The target was thioredoxin, a small redox protein that reduces disulfides through a pair of cysteines in its WCGPC motif. The binding site took in the exposed tryptophan of that motif, the neighboring loops and a stretch of the β-sheet.

Target sequence: MERFEDLITSNIPVLVDFFAEWCGPCKAMKPILEELKGIKGEKVRIVKVDVDKHKEIAAYYQIQSVPTLMIFKNGKQLWRQSGVMRANDLSTILAQYE

The starting design was a 93-residue minibinder: SRKMEILNLIKELSEDEKKQFMKWLNYLLEENGVTVTYYYNLDASFDYILSQLEGSPLMEEILESVKEFKKDPEPFIVPDDDEEENENGIYIV

Structure prediction before any mutation:
Amino acid sequence: MERFEDLITSNIPVLVDFFAEWCGPCKAMKPILEELKGIKGEKVRIVKVDVDKHKEIAAYYQIQSVPTLMIFKNGKQLWRQSGVMRANDLSTILAQYE
Amino acid sequence: SRKMEILNLIKELSEDEKKQFMKWLNYLLEENGVTVTYYYNLDASFDYILSQLEGSPLMEEILESVKEFKKDPEPFIVPDDDEEENENGIYIV
């Protein structure tokens, strides 16, 4: 796995899920992100970041709650939302940045 | 306050014990249909969850549970049917 900074420089949208292993609702995001990957295929890169193992990244982006979802493209943060979201809602949002 | 009594007891737990107790708390909340917001770190999440439960009868159960957990954590261990493993903490779906 390369560095987080390298992953978000992609020309396609990068959806990032900031999570913690002890976070109950964070578990709900796993099947949602798998569903979203099935919908979008190669149109999205989906990355998960454990905030306990990467406190520096979580602090840099000022993550206050988990789960927190962010969309990056070409290294720039384009969108952010806290909480669990449905795959169809995320798909609609991602279409804006494709 | 009841919240502060619980938090003071939680502060005495090791990091591993705090994680175990949070996993049990998640189970309790799910069984009672309670949805709460989690912060990015474990201690802050306990604080915020307990604030969201202010006035709930669950507060008494949580207080008694942390007291019993400190005596013997084994009955509070939640069966592990989750994938645990985020060895490097960053991965692609």
């Amino acid at each position: 796995m390369e560095r987080f900074e390298d992953l978000i420089t992609s020309n396609i949208p990068v959806l990032v899920d900031f999570f913690a292993e002890w976070c109950g609702p964070c578990k709900a995001m796993k099947p949602i992100l798998e569903e979203l990957k099935g919908i979008k295929g190669e149109k999205v890169r989906i990355v998960k970041v454990d905030v306990d193992k990467h406190k520096e990244i979580a602090a840099y982006y000022q993550i206050q709650s988990v789960p927190t979802l962010m969309i990056f493209k070409n290294g720039k943060q384009l969108w952010r939302q806290s909480g669990v979201m449905r795959a169809n809602d995320l798909s609609t949002i991602l279409a804006q940045y494709e | 306050s009841r919240k502060m009594e619980i938090l003071n007891l939680i502060k005495e737990l090791s990091e591993d014990e705090k994680k175990q107790f949070m996993k049990w708390l998640n189970y309790l909340l799910e069984e009672n249909g309670v949805t709460v917001t989690y912060y990015y770190n474990l201690d802050a999440s306990f604080d915020y969850i307990l604030s969201q439960l202010e006035g709930s009868p669950l507060m008494e159960e949580i207080l008694e549970s942390v007291k019993e957990f400190k005596k013997d954590p084994e009955p509070f261990i939640v069966p592990d049917d989750d994938e645990e493993e985020n060895e490097n903490g960053i991965y692609i779906v």

Binder residues K19, M22, Y38, L42 and S45 surrounded target W22. The binder loop carrying Y38 and Y40 made backbone hydrogen bonds with target V66 and Q64, while the binder's C-terminal segment paired with the target strand running from I46 to D50. All structures and effects on binding described here were computed, so they are plausible estimates and not measurements. Each mutant was compared with the reference, meaning the best design up to that point.

The first mutant combined L42S and V93W. Binder L42, in helix 3, had rested on target W22, and V93 had lain against target I46 and K48, pairing with the backbone of I46. As long as both mutations were included, the binder was predicted to fall far short of the reference. No reliable pose emerged, so contacts could not explain the loss, and neither mutation could be blamed individually.

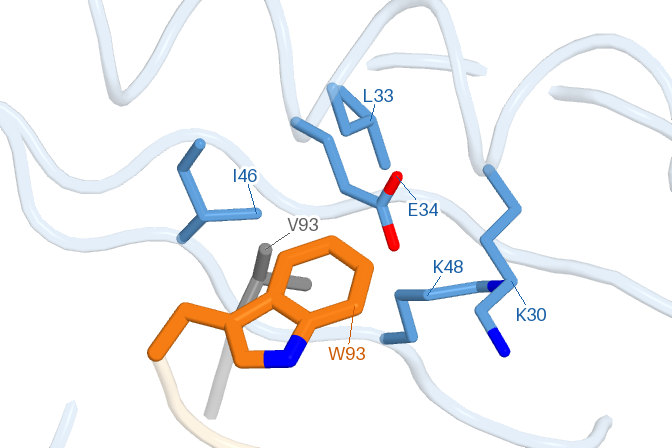
V93W is shown near target L33, I46 and K48, with the old side chain in gray, the new one in orange and target residues in blue. In every panel, a dashed line is a polar contact in that particular model; some don't hold up in repeat predictions, and the text doesn't count them.

The mutation L42I exchanged the same leucine, beside target W22, for its isomer. The predicted binding verdict was favorable, and this mutant became the reference. Isoleucine kept the tryptophan contact, and elsewhere binder I90 gained one with target F4. Since the two side chains are equal in size, the advantage probably lay in shape, with branching nearer the backbone fitting the indole ring better.

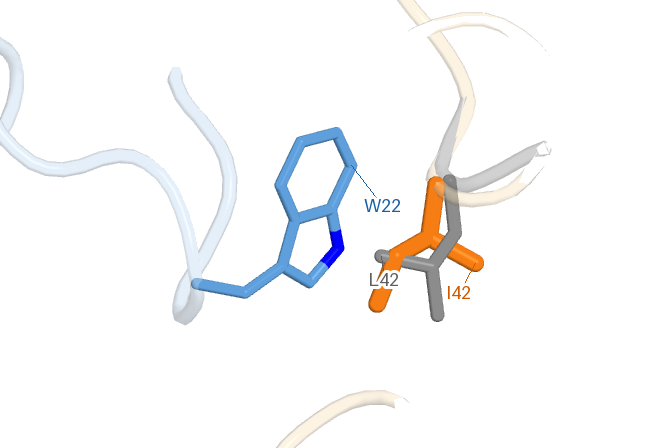
L42I is shown beside target W22.

T37H altered a binder loop threonine that only grazed target S65. The modeled complex suggested that binding was essentially unchanged, and the mutation was set aside. The histidine found no lasting partner, and binder K23 lost its packing against target W22, apparently at little cost.

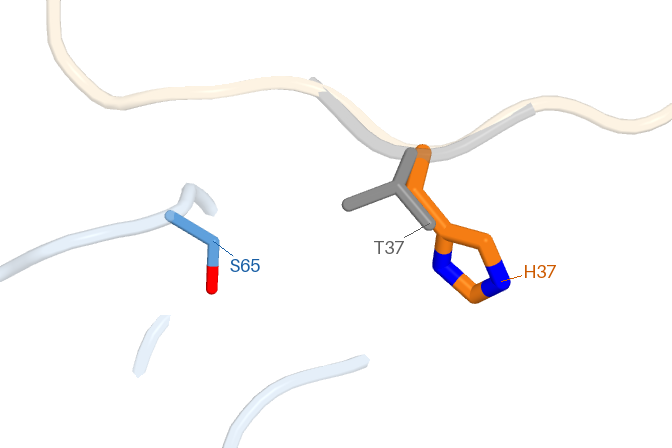
T37H is shown with target S65.

The next mutant paired I42H with G89D. Binder I42 had leaned on target W22, and G89, in the binder's strand, had shared a backbone hydrogen bond with target D50. With these mutations included, the binder was expected to underperform the reference by a wide margin. It could not be placed on the target with confidence. A polar ring might have suited the tryptophan poorly, or the new carboxylate might have repelled target D50, but the two effects were not separated.

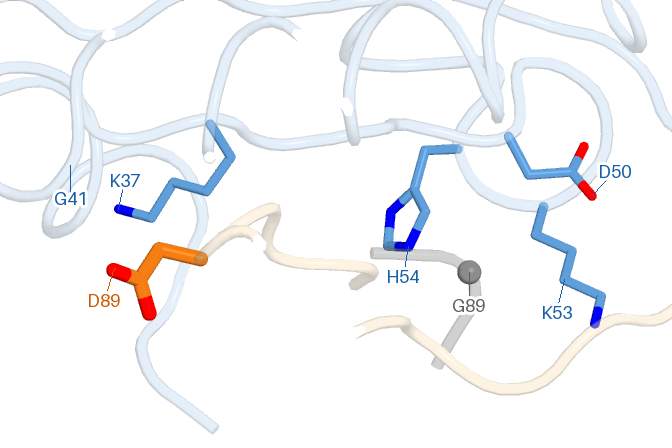
G89D is shown with the mutant laid onto the earlier design's pose, near target D50, K53 and H54.

I90Y placed an aromatic ring in the binder's strand, where isoleucine had touched target F4 and H54. The computed verdict on binding was neutral, so I90 stayed. The tyrosine lay against target L7, V47, V49 and H54 and hydrogen-bonded to the backbone of target E2. This patch seemed to accommodate either large side chain, and additional contacts did not by themselves make a better design.

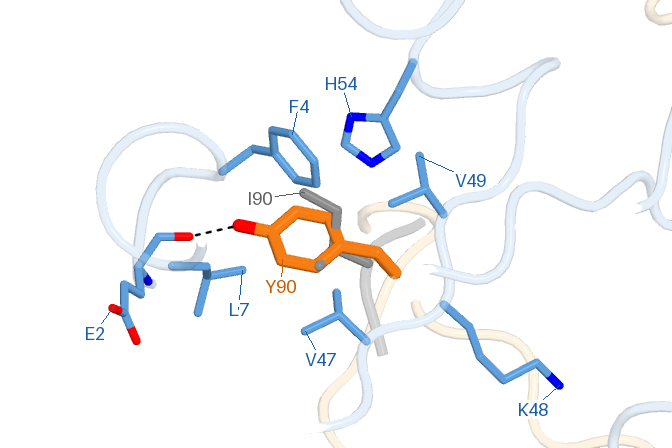
I90Y is shown among target E2, F4, L7, V47, V49 and H54.

Y91M changed the adjacent binder residue, whose ring had covered target F19 and K48 while its backbone paired with that of K48. The model suggested no real change in binding, and the tyrosine was retained. Methionine preserved both interactions with target K48 but gave up F19, and binder K23 slipped off target W22. The strand pairing and lysine contact may therefore have been enough here.

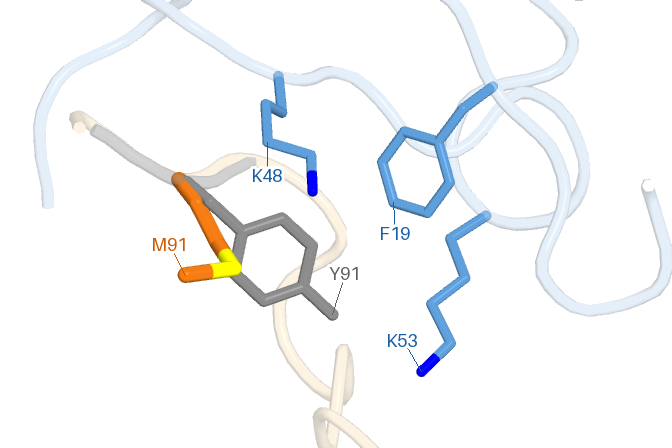
Y91M is shown with target F19, K48 and K53.

I42L and D47E were then made together in helix 3. Binder I42 had contacted target W22, whereas D47 had no consistent partner. Carrying both, the binder was predicted to bind less well than the reference. Leucine still reached the tryptophan, glutamate stayed clear of the target, and binder K23 lost its contact with target W22. The result agreed with the earlier preference for isoleucine, although a contribution from D47E could not be excluded.

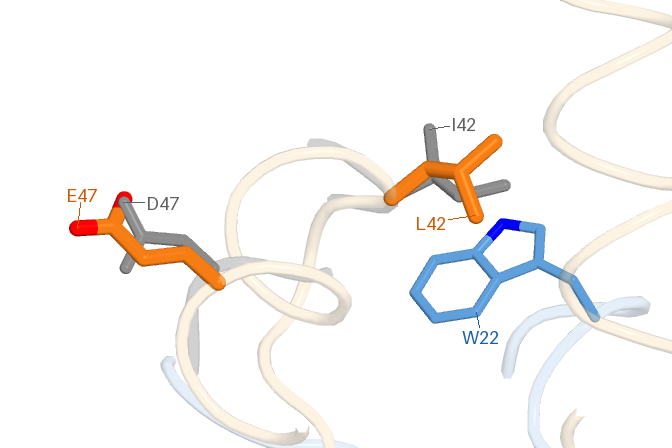
I42L and D47E are shown with target W22.

A44K introduced a positive charge at another helix 3 position without a stable target contact. For this mutation the predicted verdict was neutral, and the reference stood. The lysine also failed to engage the target, which probably explained why such a change in size and charge was tolerated.

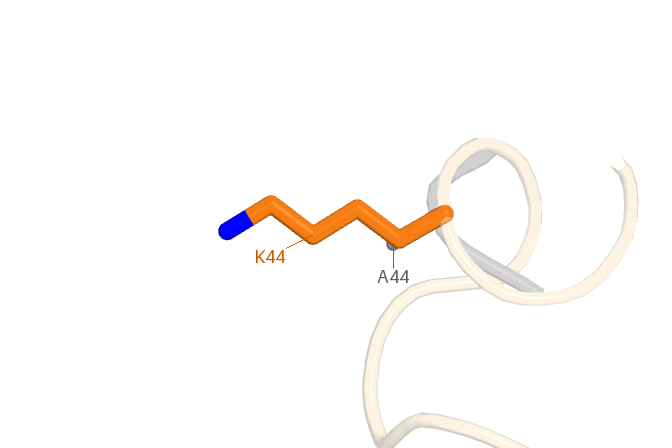
A44K is shown with no target residue close enough to be drawn.

Y38G removed a binder ring that had nestled against target W22, C23 and P25, at a position whose backbone bonded to that of target V66. The modeled complex suggested looser binding, and the mutation was dropped. Glycine only brushed this surface and the hydrogen bond disappeared, although binder K19 gained a salt bridge to target D52. The ring probably both covered the active site and steadied the loop for backbone pairing.

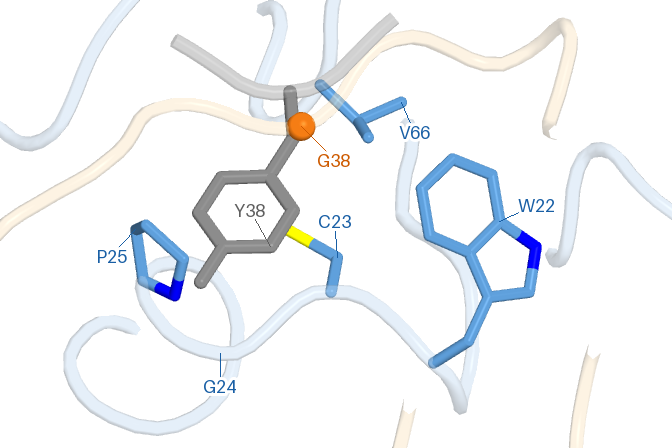
Y38G is shown against target W22, C23, G24, P25 and V66.

D80L replaced a binder loop aspartate that had scarcely reached target K27. With leucine in place, the binder was expected to track the reference closely, and D80 was kept. The leucine made no persistent contact, suggesting that the original charge mattered little and that no useful hydrophobic surface lay within reach.

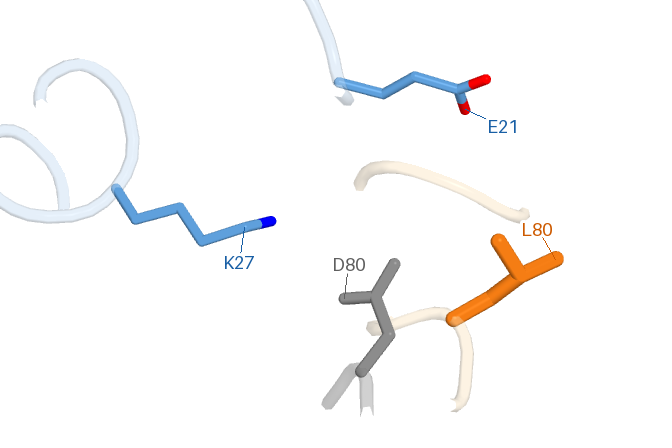
D80L is shown near target E21 and K27.

S45L enlarged a small helix 3 residue that sat against target W22. The computed binding verdict was unfavorable, so serine remained. Leucine touched the tryptophan, but binder I42 no longer did, and the salt bridge from binder K23 to target E21 was lost. Binder K19, Y38 and Y40 gained contacts with target D52, V66 and V51, respectively, without making up the difference. The larger side chain probably crowded its neighbor away from the indole.

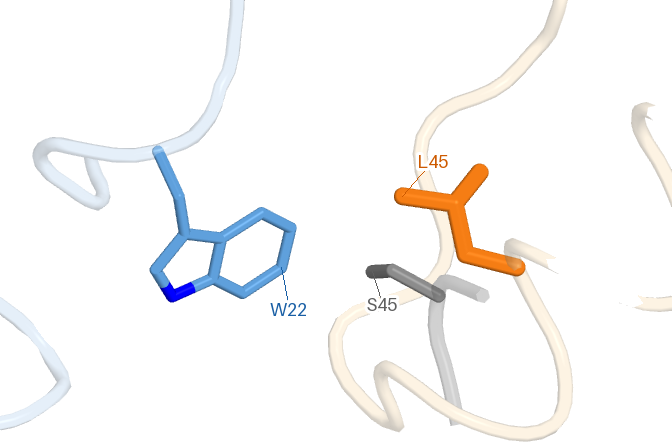
S45L is shown beside target W22.

I42P substituted proline for the binder isoleucine lying on target W22. The model suggested that this loosened binding greatly, and it was not adopted. Proline still met the tryptophan, and binder K19 and Y39 gained contacts with target D52 and S65, but binder K23 lost both its packing and its salt bridge with target E21. Proline's constrained backbone may have shifted helix 3, or its compact ring may have fitted the indole less well.

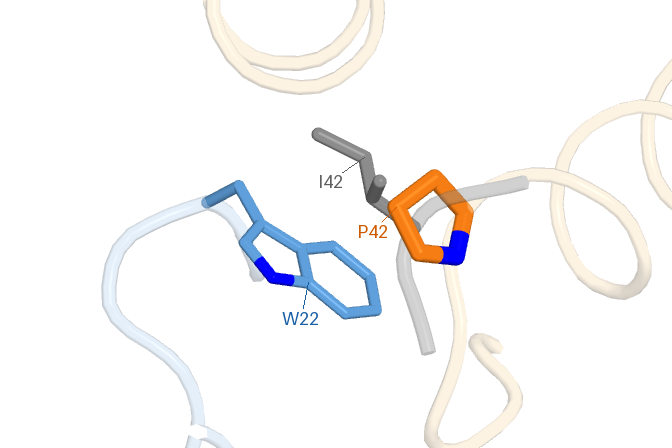
I42P is shown beside target W22.

Another mutant combined T37H with N88Y. Binder T37 had been at the edge of contact with target S65, and N88, just before the binder's strand, had hydrogen-bonded through its backbone to target H54. As long as this pair was included, the binder was predicted to outbind the reference by a large margin, and both mutations were carried forward. The histidine now lay against target S65 and the tyrosine against target E2 and R3. Binder E83 gained a salt bridge to target K30, binder N86 bonded to the backbone of target E2, and binder G89 switched its hydrogen bond from target D50 to H54. Because T37H alone had been neutral, the tyrosine was the likelier cause, perhaps by anchoring its loop to the target's N-terminus, though the two might have cooperated.

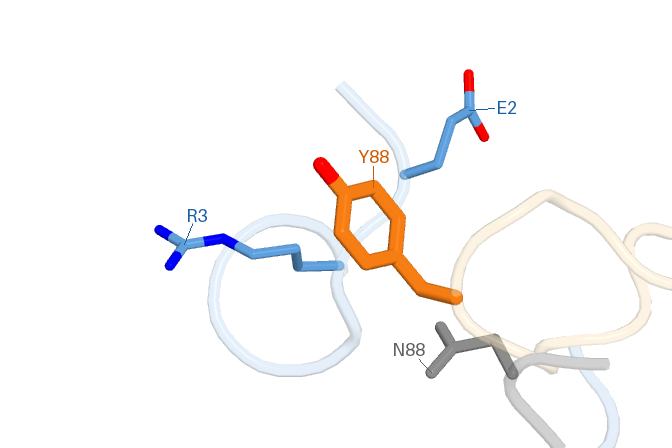
N88Y is shown with target E2 and R3, with the old binder laid onto the new pose.

On this new reference, Y39L changed a binder loop residue that skimmed target W22, Q64, S65 and V66. The predicted verdict was neutral, and Y39 was retained. Leucine made the same marginal contacts, while binder H37 and I92 lost touch with target S65 and L7, respectively. Unlike the ring at binder position 38, this one appeared to contribute little.

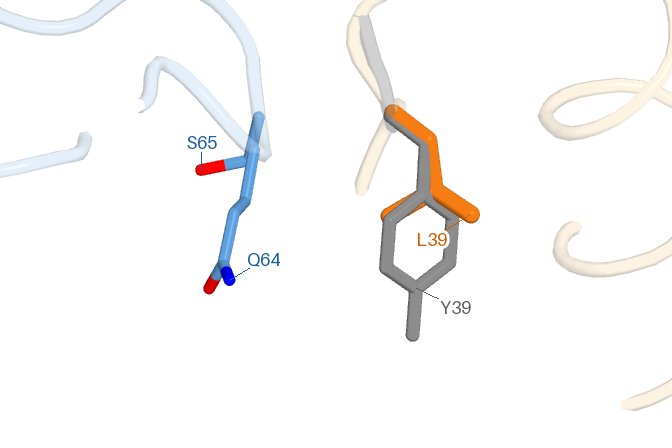
Y39L is shown with target Q64 and S65.

M22G and Y38F came as a pair. Binder M22, in helix 2, had pressed on target W22, and Y38 had covered target W22, C23 and P25 while bonding to the V66 backbone. The modeled complex suggested much weaker binding, and both were discarded. Phenylalanine reproduced the tyrosine's contacts, but glycine hardly reached the tryptophan, and binder S45 lost it too. Binder K19 and N26 picked up contacts with target D52 and G24. A gap beside the tryptophan was a plausible cause, although neither mutation was tested alone.

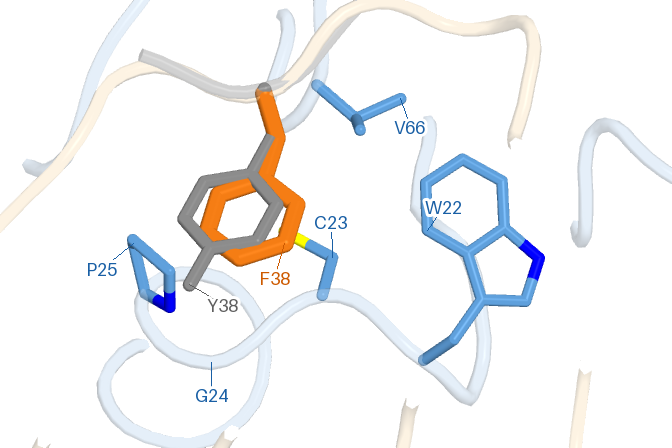
Y38F is shown against target W22, C23, G24, P25 and V66.

I42L and Y88N restored two starting residues, replacing the binder isoleucine on target W22 and the tyrosine on target E2 and R3. With both included, the binder was expected to trail far behind the reference, which was kept. Leucine still touched the tryptophan, and binder N88 and G89 resumed their bonds to target H54 and D50. Binder H37, E83 and N86 lost contacts with target S65, K30 and E2, respectively. The C-terminal loop seemed to have returned to its earlier arrangement, though either reversal could have contributed to the loss.

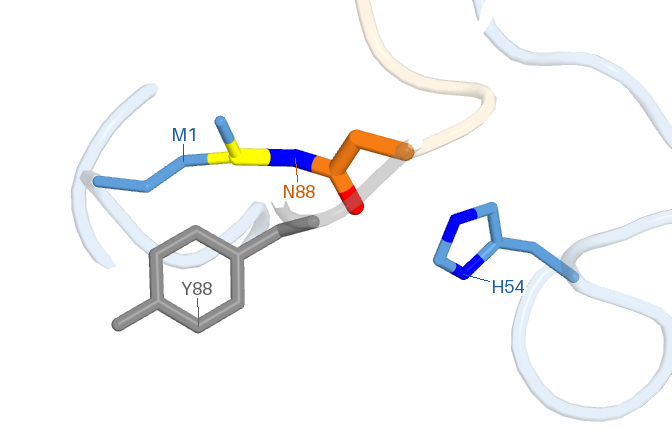
Y88N is shown with target M1 and H54, with the old binder laid onto the new pose.

Y88D changed only the binder tyrosine that rested on target E2 and R3. The computed verdict was strongly unfavorable, and tyrosine stayed. Aspartate, like asparagine, bonded through its backbone to target H54. Binder G89 returned to target D50, binder N86 moved from target E2 to K53, and salt bridges from binder E83 and E85 to target K48 and K53 vanished. This single mutation isolated the importance of position 88, where a short polar side chain apparently could not hold the loop as the ring did.

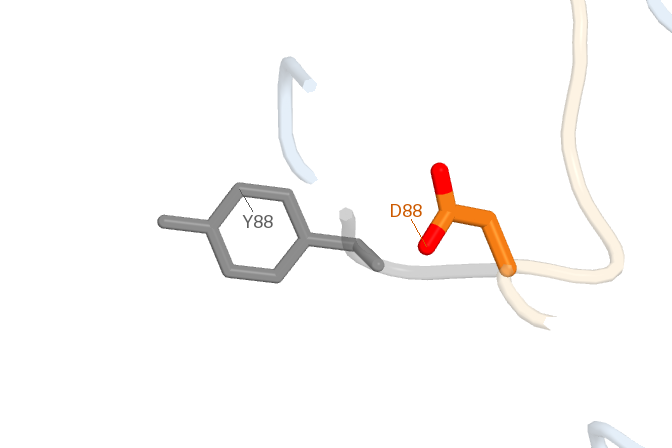
Y88D is shown with the old binder laid onto the new pose and no target residue near enough to be drawn.

Y40A trimmed a binder loop tyrosine that had contacted target I63 and Q64 and paired with the Q64 backbone. The modeled complex suggested tighter binding, and the mutant became the reference. Alanine kept all of these interactions, so the contacts did not explain the gain. The smaller side chain may simply have let the loop settle more easily.

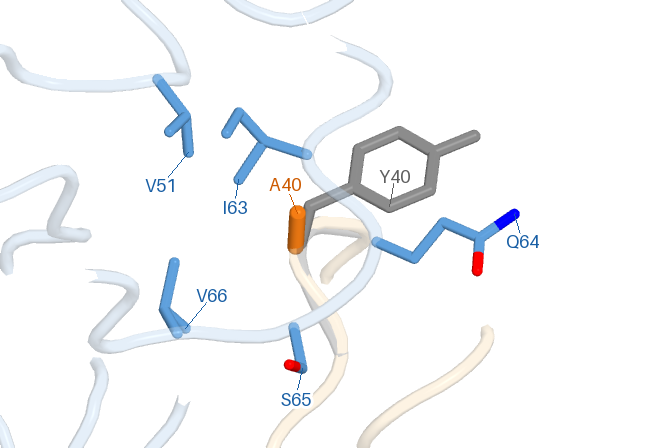
Y40A is shown near target V51, I63, Q64, S65 and V66.

The best design thus carried T37H, Y40A, L42I and N88Y. It was predicted to bind far better than the starting design, and its interface was modeled with confidence.

Final sequence: SRKMEILNLIKELSEDEKKQFMKWLNYLLEENGVTVHYYANIDASFDYILSQLEGSPLMEEILESVKEFKKDPEPFIVPDDDEEENEYGIYIV

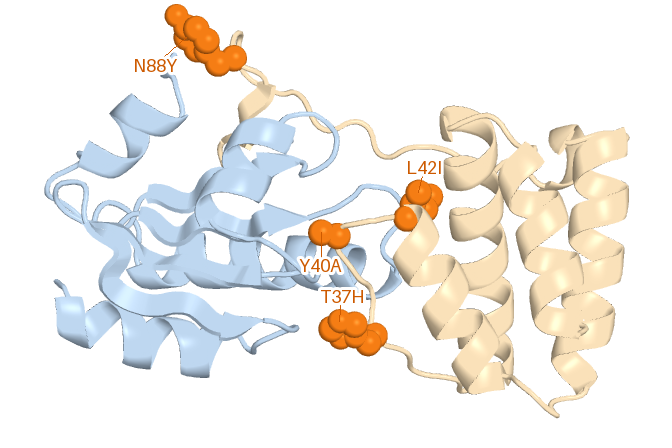
The final complex is shown with the target in pale blue, the binder in pale orange and the side chains that differ from the start as orange spheres.

Overall, the predictions favored a binder that enclosed target W22 closely, with isoleucine at binder position 42, a small residue at 45, an aromatic ring at 38 and probably methionine at 22. At the rim, binder K23 paired with target E21. Binder positions 38 and 40 supplied backbone hydrogen bonds to target V66 and Q64, with alanine preferred to tyrosine at 40.

On the other part of the site, the predictions favored tyrosine at binder position 88 against the target's N-terminus, accompanied by acidic residues at 83 and 85 facing target lysines. Binder positions 91 and 93 paired with the target strand, and 90 and 91 each accepted another large, mostly nonpolar side chain. The single changes tried at binder positions 37, 39, 44 and 80 made little predicted difference. The changes to avoid were proline at 42, bulk at 45, glycine at 38 and short polar residues at 88. Polar residues at 42, along with M22G, G89D and V93W, remained suspect, having appeared only in double mutants that were predicted to bind far worse.